Side-chain replacements in a minibinder for an OmpR/PhoB-type domain

The target was an OmpR/PhoB-type domain-containing protein from Alphaproteobacteria.

Target sequence: MERALERPAPRRLLVGDVDLDPRTRSVKRGGRHVRIGPKEFRLLESLMEQPGRVLSRDELLRAVWGHAAEVELRTVDAHVSRLRRALVRGRESDPIETFRGVGYSFVER

Starting binder sequence: QNYFYLPASVYSADGEKALKLLRKAKNLKELQEIAKEIAERHGEPYDPSSPESKEGREDAIEYAEFYGDEKILKILREN

This is the structural model for those sequences.
Amino acid sequence: MERALERPAPRRLLVGDVDLDPRTRSVKRGGRHVRIGPKEFRLLESLMEQPGRVLSRDELLRAVWGHAAEVELRTVDAHVSRLRRALVRGRESDPIETFRGVGYSFVER
Amino acid sequence: QNYFYLPASVYSADGEKALKLLRKAKNLKELQEIAKEIAERHGEPYDPSSPESKEGREDAIEYAEFYGDEKILKILREN
Repeated sequence: MERALERPAPRRLLVGDVDLDPRTRSVKRGGRHVRIGPKEFRLLESLMEQPGRVLSRDELLRAVWGHAAEVELRTVDAHVSRLRRALVRGRESDPIETFRGVGYSFVER
Repeated sequence: QNYFYLPASVYSADGEKALKLLRKAKNLKELQEIAKEIAERHGEPYDPSSPESKEGREDAIEYAEFYGDEKILKILREN
């Protein structure tokens, strides 16, 4: 039986200048469309659902790849790197903060 | 031999340029070669033994499906 309290209903998230819409599967930053893959989308959604909270690599792996994945924790780092590259253009600040040996958070800048 | 992953620059401001180059490939071998050149141009190794390669082909298929990129998708499905 799924635990409904751990999977909130899909909803539009706006944190800082980043706007994520699960219905259309779109991401905008300051009005600019941001092109990311489906796993980066779910990573971003997970981080944006709890702004400021540090999510561990293991938490992110479970949220995005699920329970059955034969995926190393380093794979989470690679996808976060892809996500950062998509989000940051020109003079934009990096909204994702790294906590070495712990995980990642989404911070309003 | 059948490995592939999207080079990291696909997810950057230069992503559309990277995708345009990748679309010039006619088969998986050319797709791998172009991806390697793109990665090396940005100072990144393109390594079949890396964690990116392990799931990379499936990730690339999902990416291409997500955006409707039929050219890249056809190559990846033809193995």

All structures and outcomes described here were computed, so they express the predicted quality of an interface and rest on no experiment.

The first mutant, Y11→H/E44→D/E62→Q, ranked worse than the starting design, which remained the reference. Binder Y11 had rested against target R82, while binder E44 and E62 had formed salt bridges with target R85 and K39, respectively. The mutant could not be placed reliably on the target. A smaller ring, a shorter acid and a lost charge could each have weakened the hold on these basic residues.

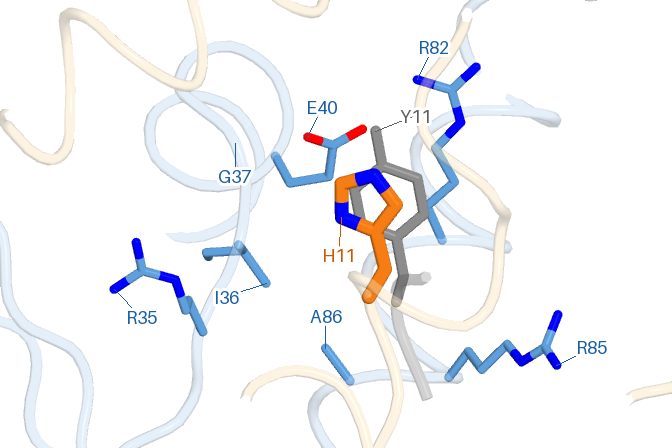
Y11→H is shown near target R82, R85 and A86, with the old side chain in gray, the new one in orange and target residues in blue. Throughout, dashed lines are the polar contacts of just the one model drawn; the discussion ignores those that don't recur across predictions.

K54→R/F66→E/Y67→Q was predicted to be deleterious. In the reference, binder K54 only grazed target E70, whereas binder F66 lay against target R25 and P38, and binder Y67 against target R35 and I36. No dependable binding mode emerged, perhaps because flexible polar side chains could not cover the surface that the two rings had occupied.

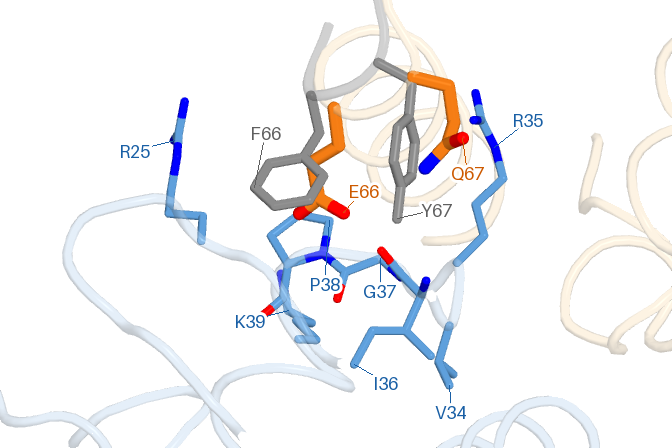
F66→E/Y67→Q is overlaid on the reference pose beside target R25, R35, I36 and P38.

Y11→I/E52→Q/D59→T also ranked worse. Binder D59, in helix 3, had paired with target K39 and R82 and hydrogen-bonded to target H79. Binder Y11 and E52 had touched target R82 and A78, respectively. Threonine cannot form salt bridges, but with the mutant's placement uncertain, that loss could not be separated from the other two changes.

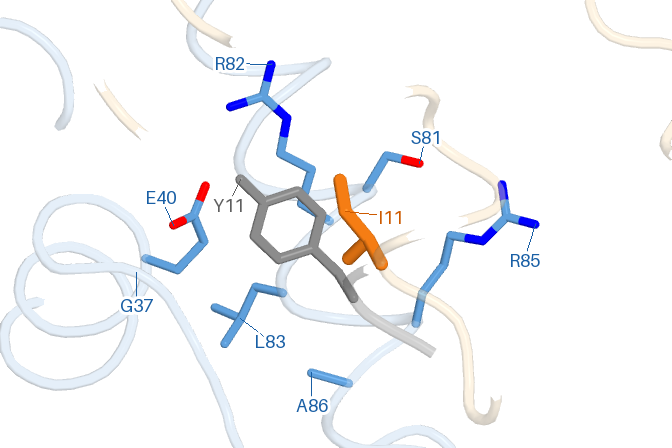
Y11→I is superimposed on the reference pose near target E40, R82 and A86.

The prediction for A8→S/S12→L/L19→G was deleterious. Binder A8 had packed against target R85, while binder S12 and L19 made only glancing contact with target R85 and R35. The new complex was poorly defined. Glycine may have destabilized helix 1, or leucine may have crowded the loop at position 12.

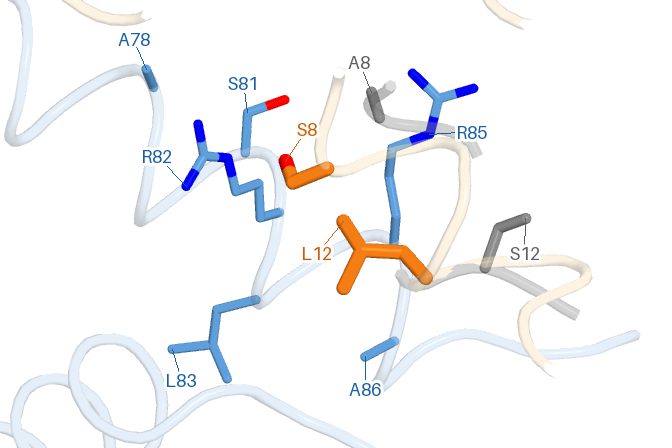
A8→S/S12→L is laid over the reference pose next to target S81, R82 and R85.

A13→G/K54→Y/Y67→H ranked better and became the reference. Binder G13 kept little of alanine's contact with target R89, and binder Y54 found no lasting partner. Binder H67 gave up tyrosine's packing against target I36 but retained the hydrogen bond to that residue's backbone and the contact with target R35. Nearby, binder F66 now reached target F41. That aromatic contact may have helped, although the contacts of the replaced residues did not explain the gain.

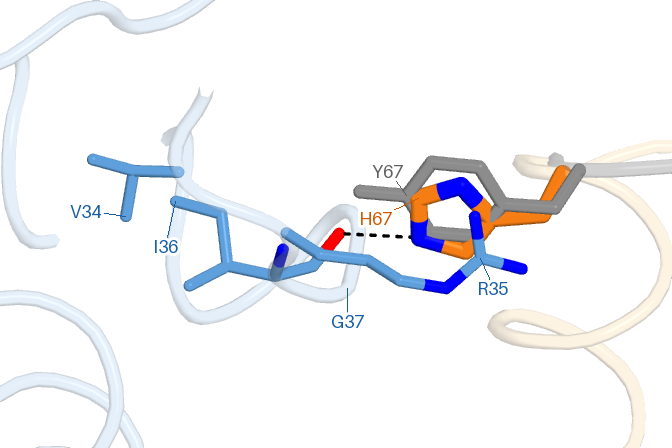
Y67→H is shown beside target R35 and I36.

Against this reference, E44→I/E55→N/E62→Y ranked far worse. Binder E44 had been paired with target R85, and binder E62 with target K39 while also resting on target P38. Binder E55 had merely brushed target W65 and V71. The mutant had no reliable pose, plausibly because removing three acids made it a poorer electrostatic match for a surface rich in arginine and lysine.

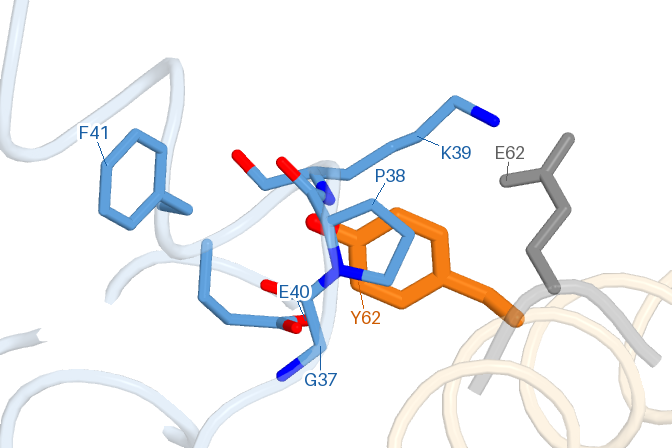
E62→Y is overlaid on the reference pose near target P38, K39 and F41.

The single replacement L19→V was predicted to be deleterious. In the current reference, this helix 1 leucine packed against target R35, which the shorter valine scarcely reached. Binder Y63 gained packing with that arginine and binder D69 a salt bridge, but these did not compensate. Leucine's length probably mattered, as may its greater preference for a helix.

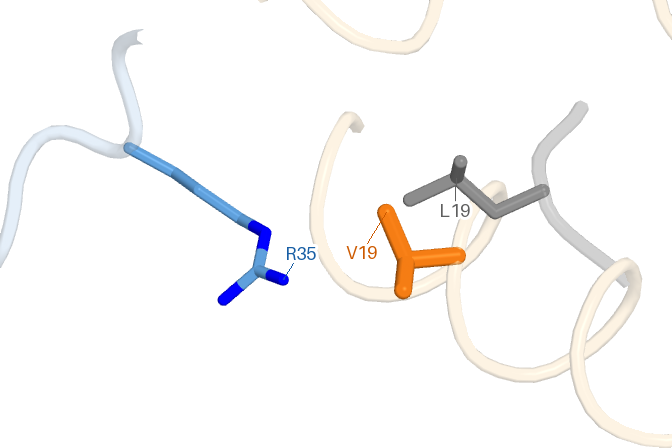
L19→V is shown with target R35.

D59→N/E62→R/Y63→R was predicted to be strongly deleterious. The two binder acids had shared target K39, with D59 also engaging target H79 and R82. Binder Y63 had hydrogen-bonded to target R35 and covered target I36 and G37. No trustworthy arrangement was found for the mutant. Turning this face of helix 3 from negative to positive probably set it against the target's own charge.

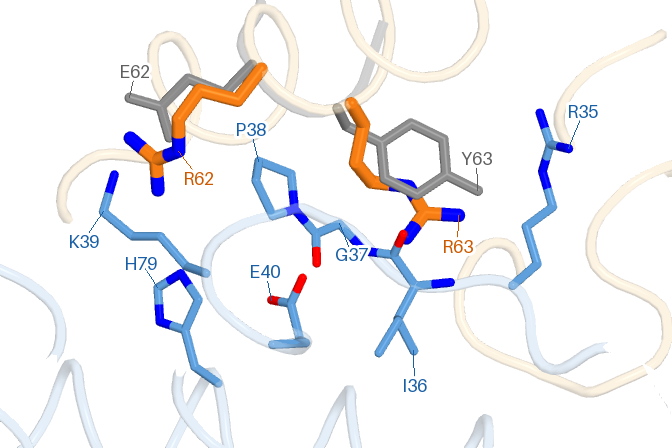
E62→R/Y63→R is superimposed on the reference pose along target R35, G37, P38 and K39.

A8→E/Y54→H ranked better, and both replacements were carried forward. Where alanine had simply touched target R85, binder E8 formed salt bridges with target R82 and R85. Binder H54, like the tyrosine before it, had no persistent contact. Elsewhere, binder E16 and E62 gained salt bridges with target R35 and R42, respectively, and the packing of binder Y63 moved from target I36 to P38. An acid beside two arginines was the likeliest source of the gain, though it was not tested alone.

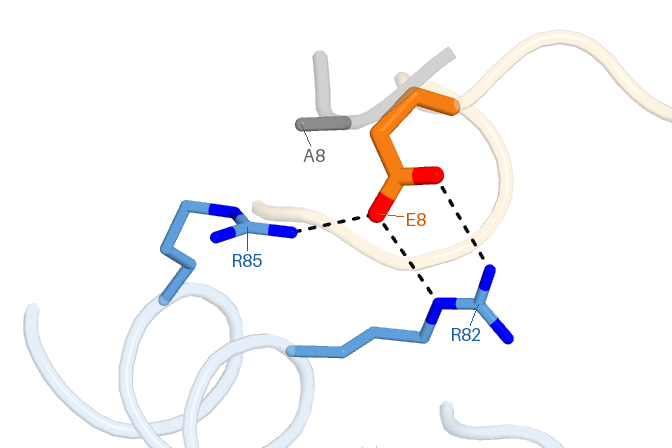
A8→E is shown with target R82 and R85.

The reversion H67→Y was predicted to be beneficial and gave the next reference. Both rings lay against target R35 and hydrogen-bonded to the backbone of target I36, and tyrosine actually lacked histidine's hydrogen bond to the arginine. Binder Y11 gained contact with target G37 as binder F66 lost it, and the backbone of binder S12 bonded to target R89. The larger ring may have seated the binder more favorably. The result also suggested that the earlier mutant containing Y67→H had owed its advantage to its other replacements.

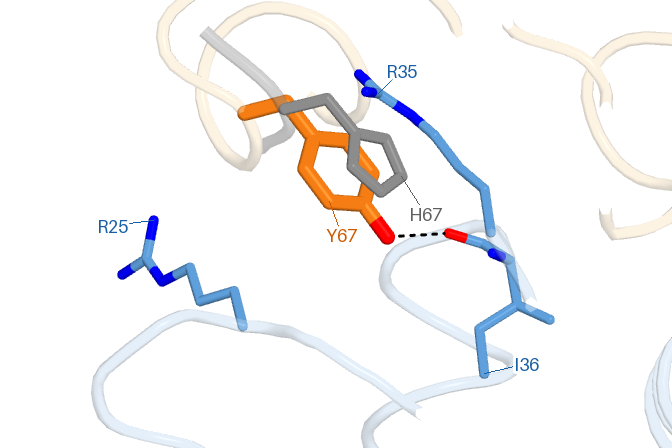
H67→Y is shown near target R25, R35 and I36.

With G13→R/Y67→E, the design ranked far worse. Binder G13 had shared a main-chain hydrogen bond with target R35, the same residue on which binder Y67 rested. The mutant's position was unresolved. Arginine may have been repelled by this basic region, and glutamate, despite its complementary charge, offered no flat face to replace the ring.

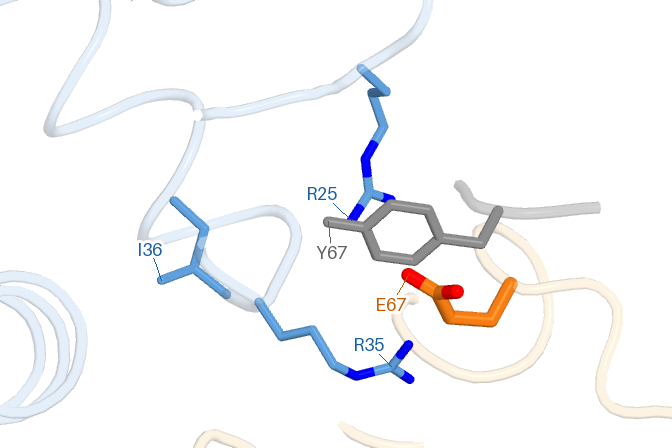
Y67→E is shown beside target R25, R35 and I36.

Y11→R/G13→A/F66→M was predicted to be strongly deleterious. Binder Y11 had contacted target G37 and R82, binder G13 the backbone of target R35, and binder F66 the patch formed by target R25, P38 and F41. The model gave no secure placement from which to read new contacts. The loss of two aromatic rings and the arrival of a positive charge near target R82 were both plausible causes.

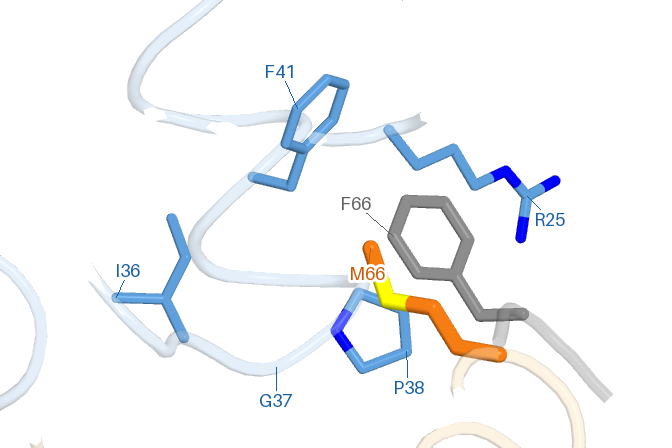
F66→M is shown among target R25, P38 and F41.

E8→A/L28→Y/K29→R ranked far worse. Alanine still touched target R85, but the salt bridges from binder position 8 to target R82 and R85 were gone. Binder positions 28 and 29, in helix 2, had no stable target contact before or after. The binder shifted, losing loop contacts made by its Y11, S12 and G13, while its E44 and D59 took up the two arginines. This was further evidence for an acid at position 8, although an indirect effect of the helix 2 replacements could not be excluded.

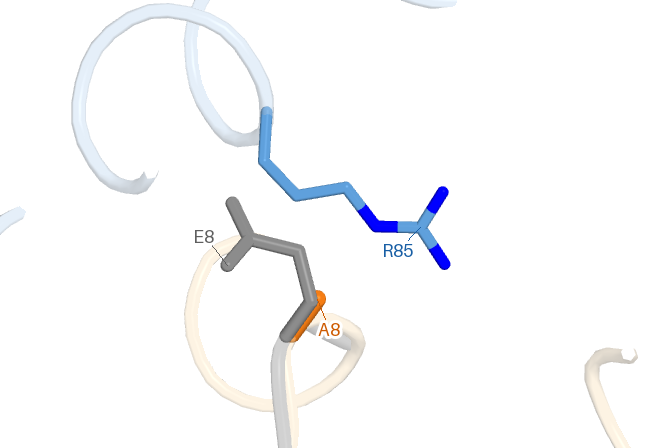
E8→A is shown with target R85, the reference binder being laid onto the mutant's pose.

A strongly deleterious effect was predicted for G13→Q/E16→W/Y67→W. Binder Q13 replaced glycine's main-chain bond with hydrogen bonds to the backbone of target R35 and A86, and it touched target R89. Binder W67 kept tyrosine's contacts and spread onto target I36 and G37. Binder W16, however, hardly met target R35, with which glutamate had formed a salt bridge, and the backbones of binder S12 and F66 lost their bonds to target R89 and R25. The added packing apparently did not repay these losses.

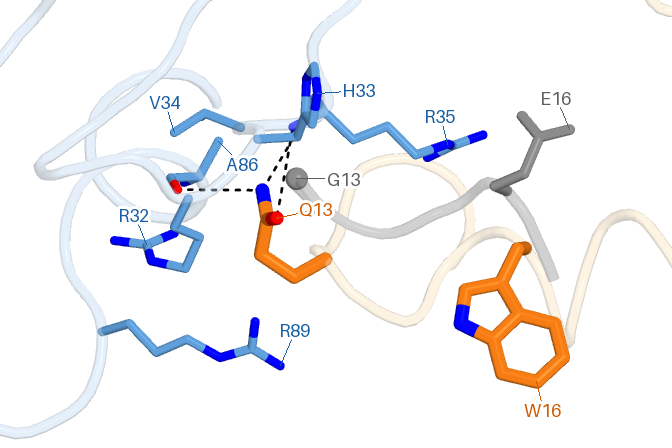
G13→Q/E16→W is shown near target R35, A86 and R89.

G13→Y/E62→I/F66→W ranked better and was adopted as the reference. Binder Y13 leaned on target R89 in place of glycine's bond to target R35. Binder I62 stayed on target P38 without the former salt bridges to target K39 and R42. Binder W66 covered target G37 as well as R25, P38 and F41, though its backbone no longer bonded to R25. As the pose shifted, the backbone of binder L6 bonded to target R82, and binder E8 traded its salt bridge with that arginine for packing and a hydrogen bond to target S81. Binder E16 lost its pairing with target R35. Broader nonpolar coverage around target P38 may have outweighed the lost ion pairs, but no single replacement could be credited.

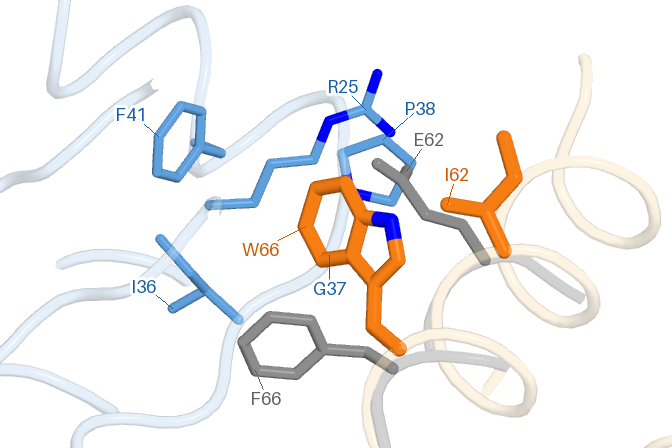
E62→I/F66→W is shown by target R25, G37, P38 and F41, with the previous binder laid onto the new pose.

On its own, H54→R ranked far worse. The binder's histidine had by now settled against target V71, and with arginine no reliable complex was obtained. A long cationic side chain may have fitted poorly beside that valine. Since lysine had been tolerated here in the starting design, the penalty probably depended on side-chain shape or on the altered pose, and not on charge alone.

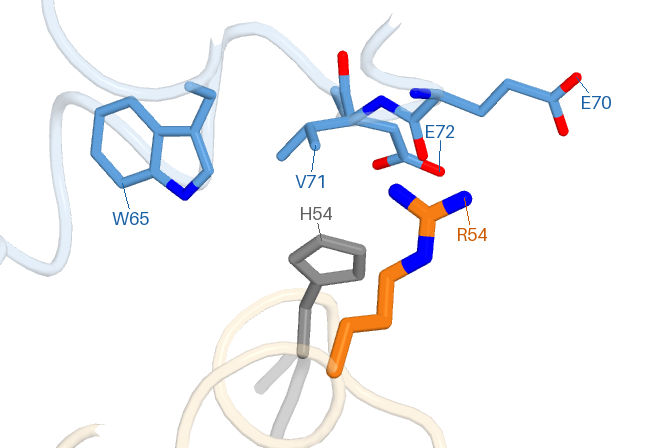
H54→R is overlaid on the reference pose near target W65, E70 and V71.

L6→I/E55→H/Y67→F was predicted to be strongly deleterious. In the reference, the backbone of binder L6 bonded to target R82, binder E55 paired with target K39, and binder Y67 lay on target R35 while bonding to the backbone of target I36. The mutant could not be positioned with confidence. Phenylalanine lacks the hydroxyl, histidine lacks the negative charge, and branched isoleucine may have altered the loop, so any of the three could have contributed.

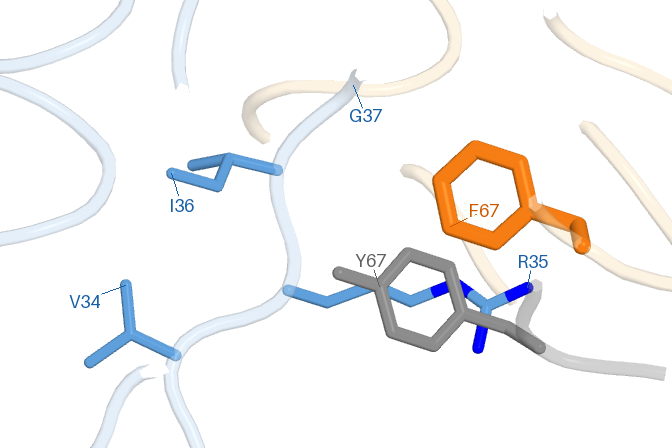
Y67→F is shown beside target R35, I36 and G37.

The best design overall was therefore the one produced by G13→Y/E62→I/F66→W. Its net differences from the start were A8→E/A13→Y/K54→H/E62→I/F66→W. It ranked far better than the starting design, and its interface was predicted with confidence.

Final binder sequence: QNYFYLPESVYSYDGEKALKLLRKAKNLKELQEIAKEIAERHGEPYDPSSPESHEGREDAIIYAEWYGDEKILKILREN

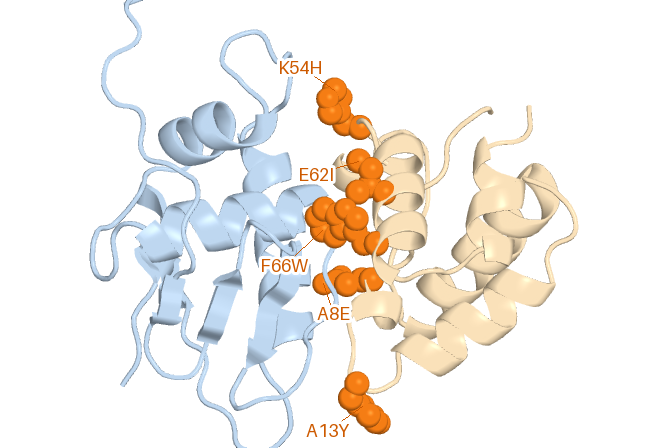
The final complex is shown with the target in pale blue, the binder in pale orange and the side chains that differ from the start as orange spheres.

Taken together, the predictions favored a binder that met the target's basic residues with well-placed acids and covered its exposed loop and adjoining helix with rings. The preferred binder had E8 at target S81 and R85, E52 at target R82, and E55 and D59 at target K39. On binder helix 3, a large aromatic at position 66 covered target R25, G37, P38 and F41, with a nonpolar residue accepted at position 62. Binder Y63 and Y67 lay along target R35 and I36, and tyrosine was preferred to histidine at position 67. In the binder's loops, Y11 packed among target I36, E40, R82 and A86, Y13 rested on target R89, and H54 on target V71.

Single replacements argued against valine at binder position 19 and arginine at position 54. Combined replacements argued, less specifically, against removing the rings at positions 11, 63, 66 and 67, stripping several acids at once, or directing arginines at this already positive surface. Additional contacts did not by themselves improve predicted binding, and the rankings seemed to depend on how well the binder's loops and helix 3 were seated together.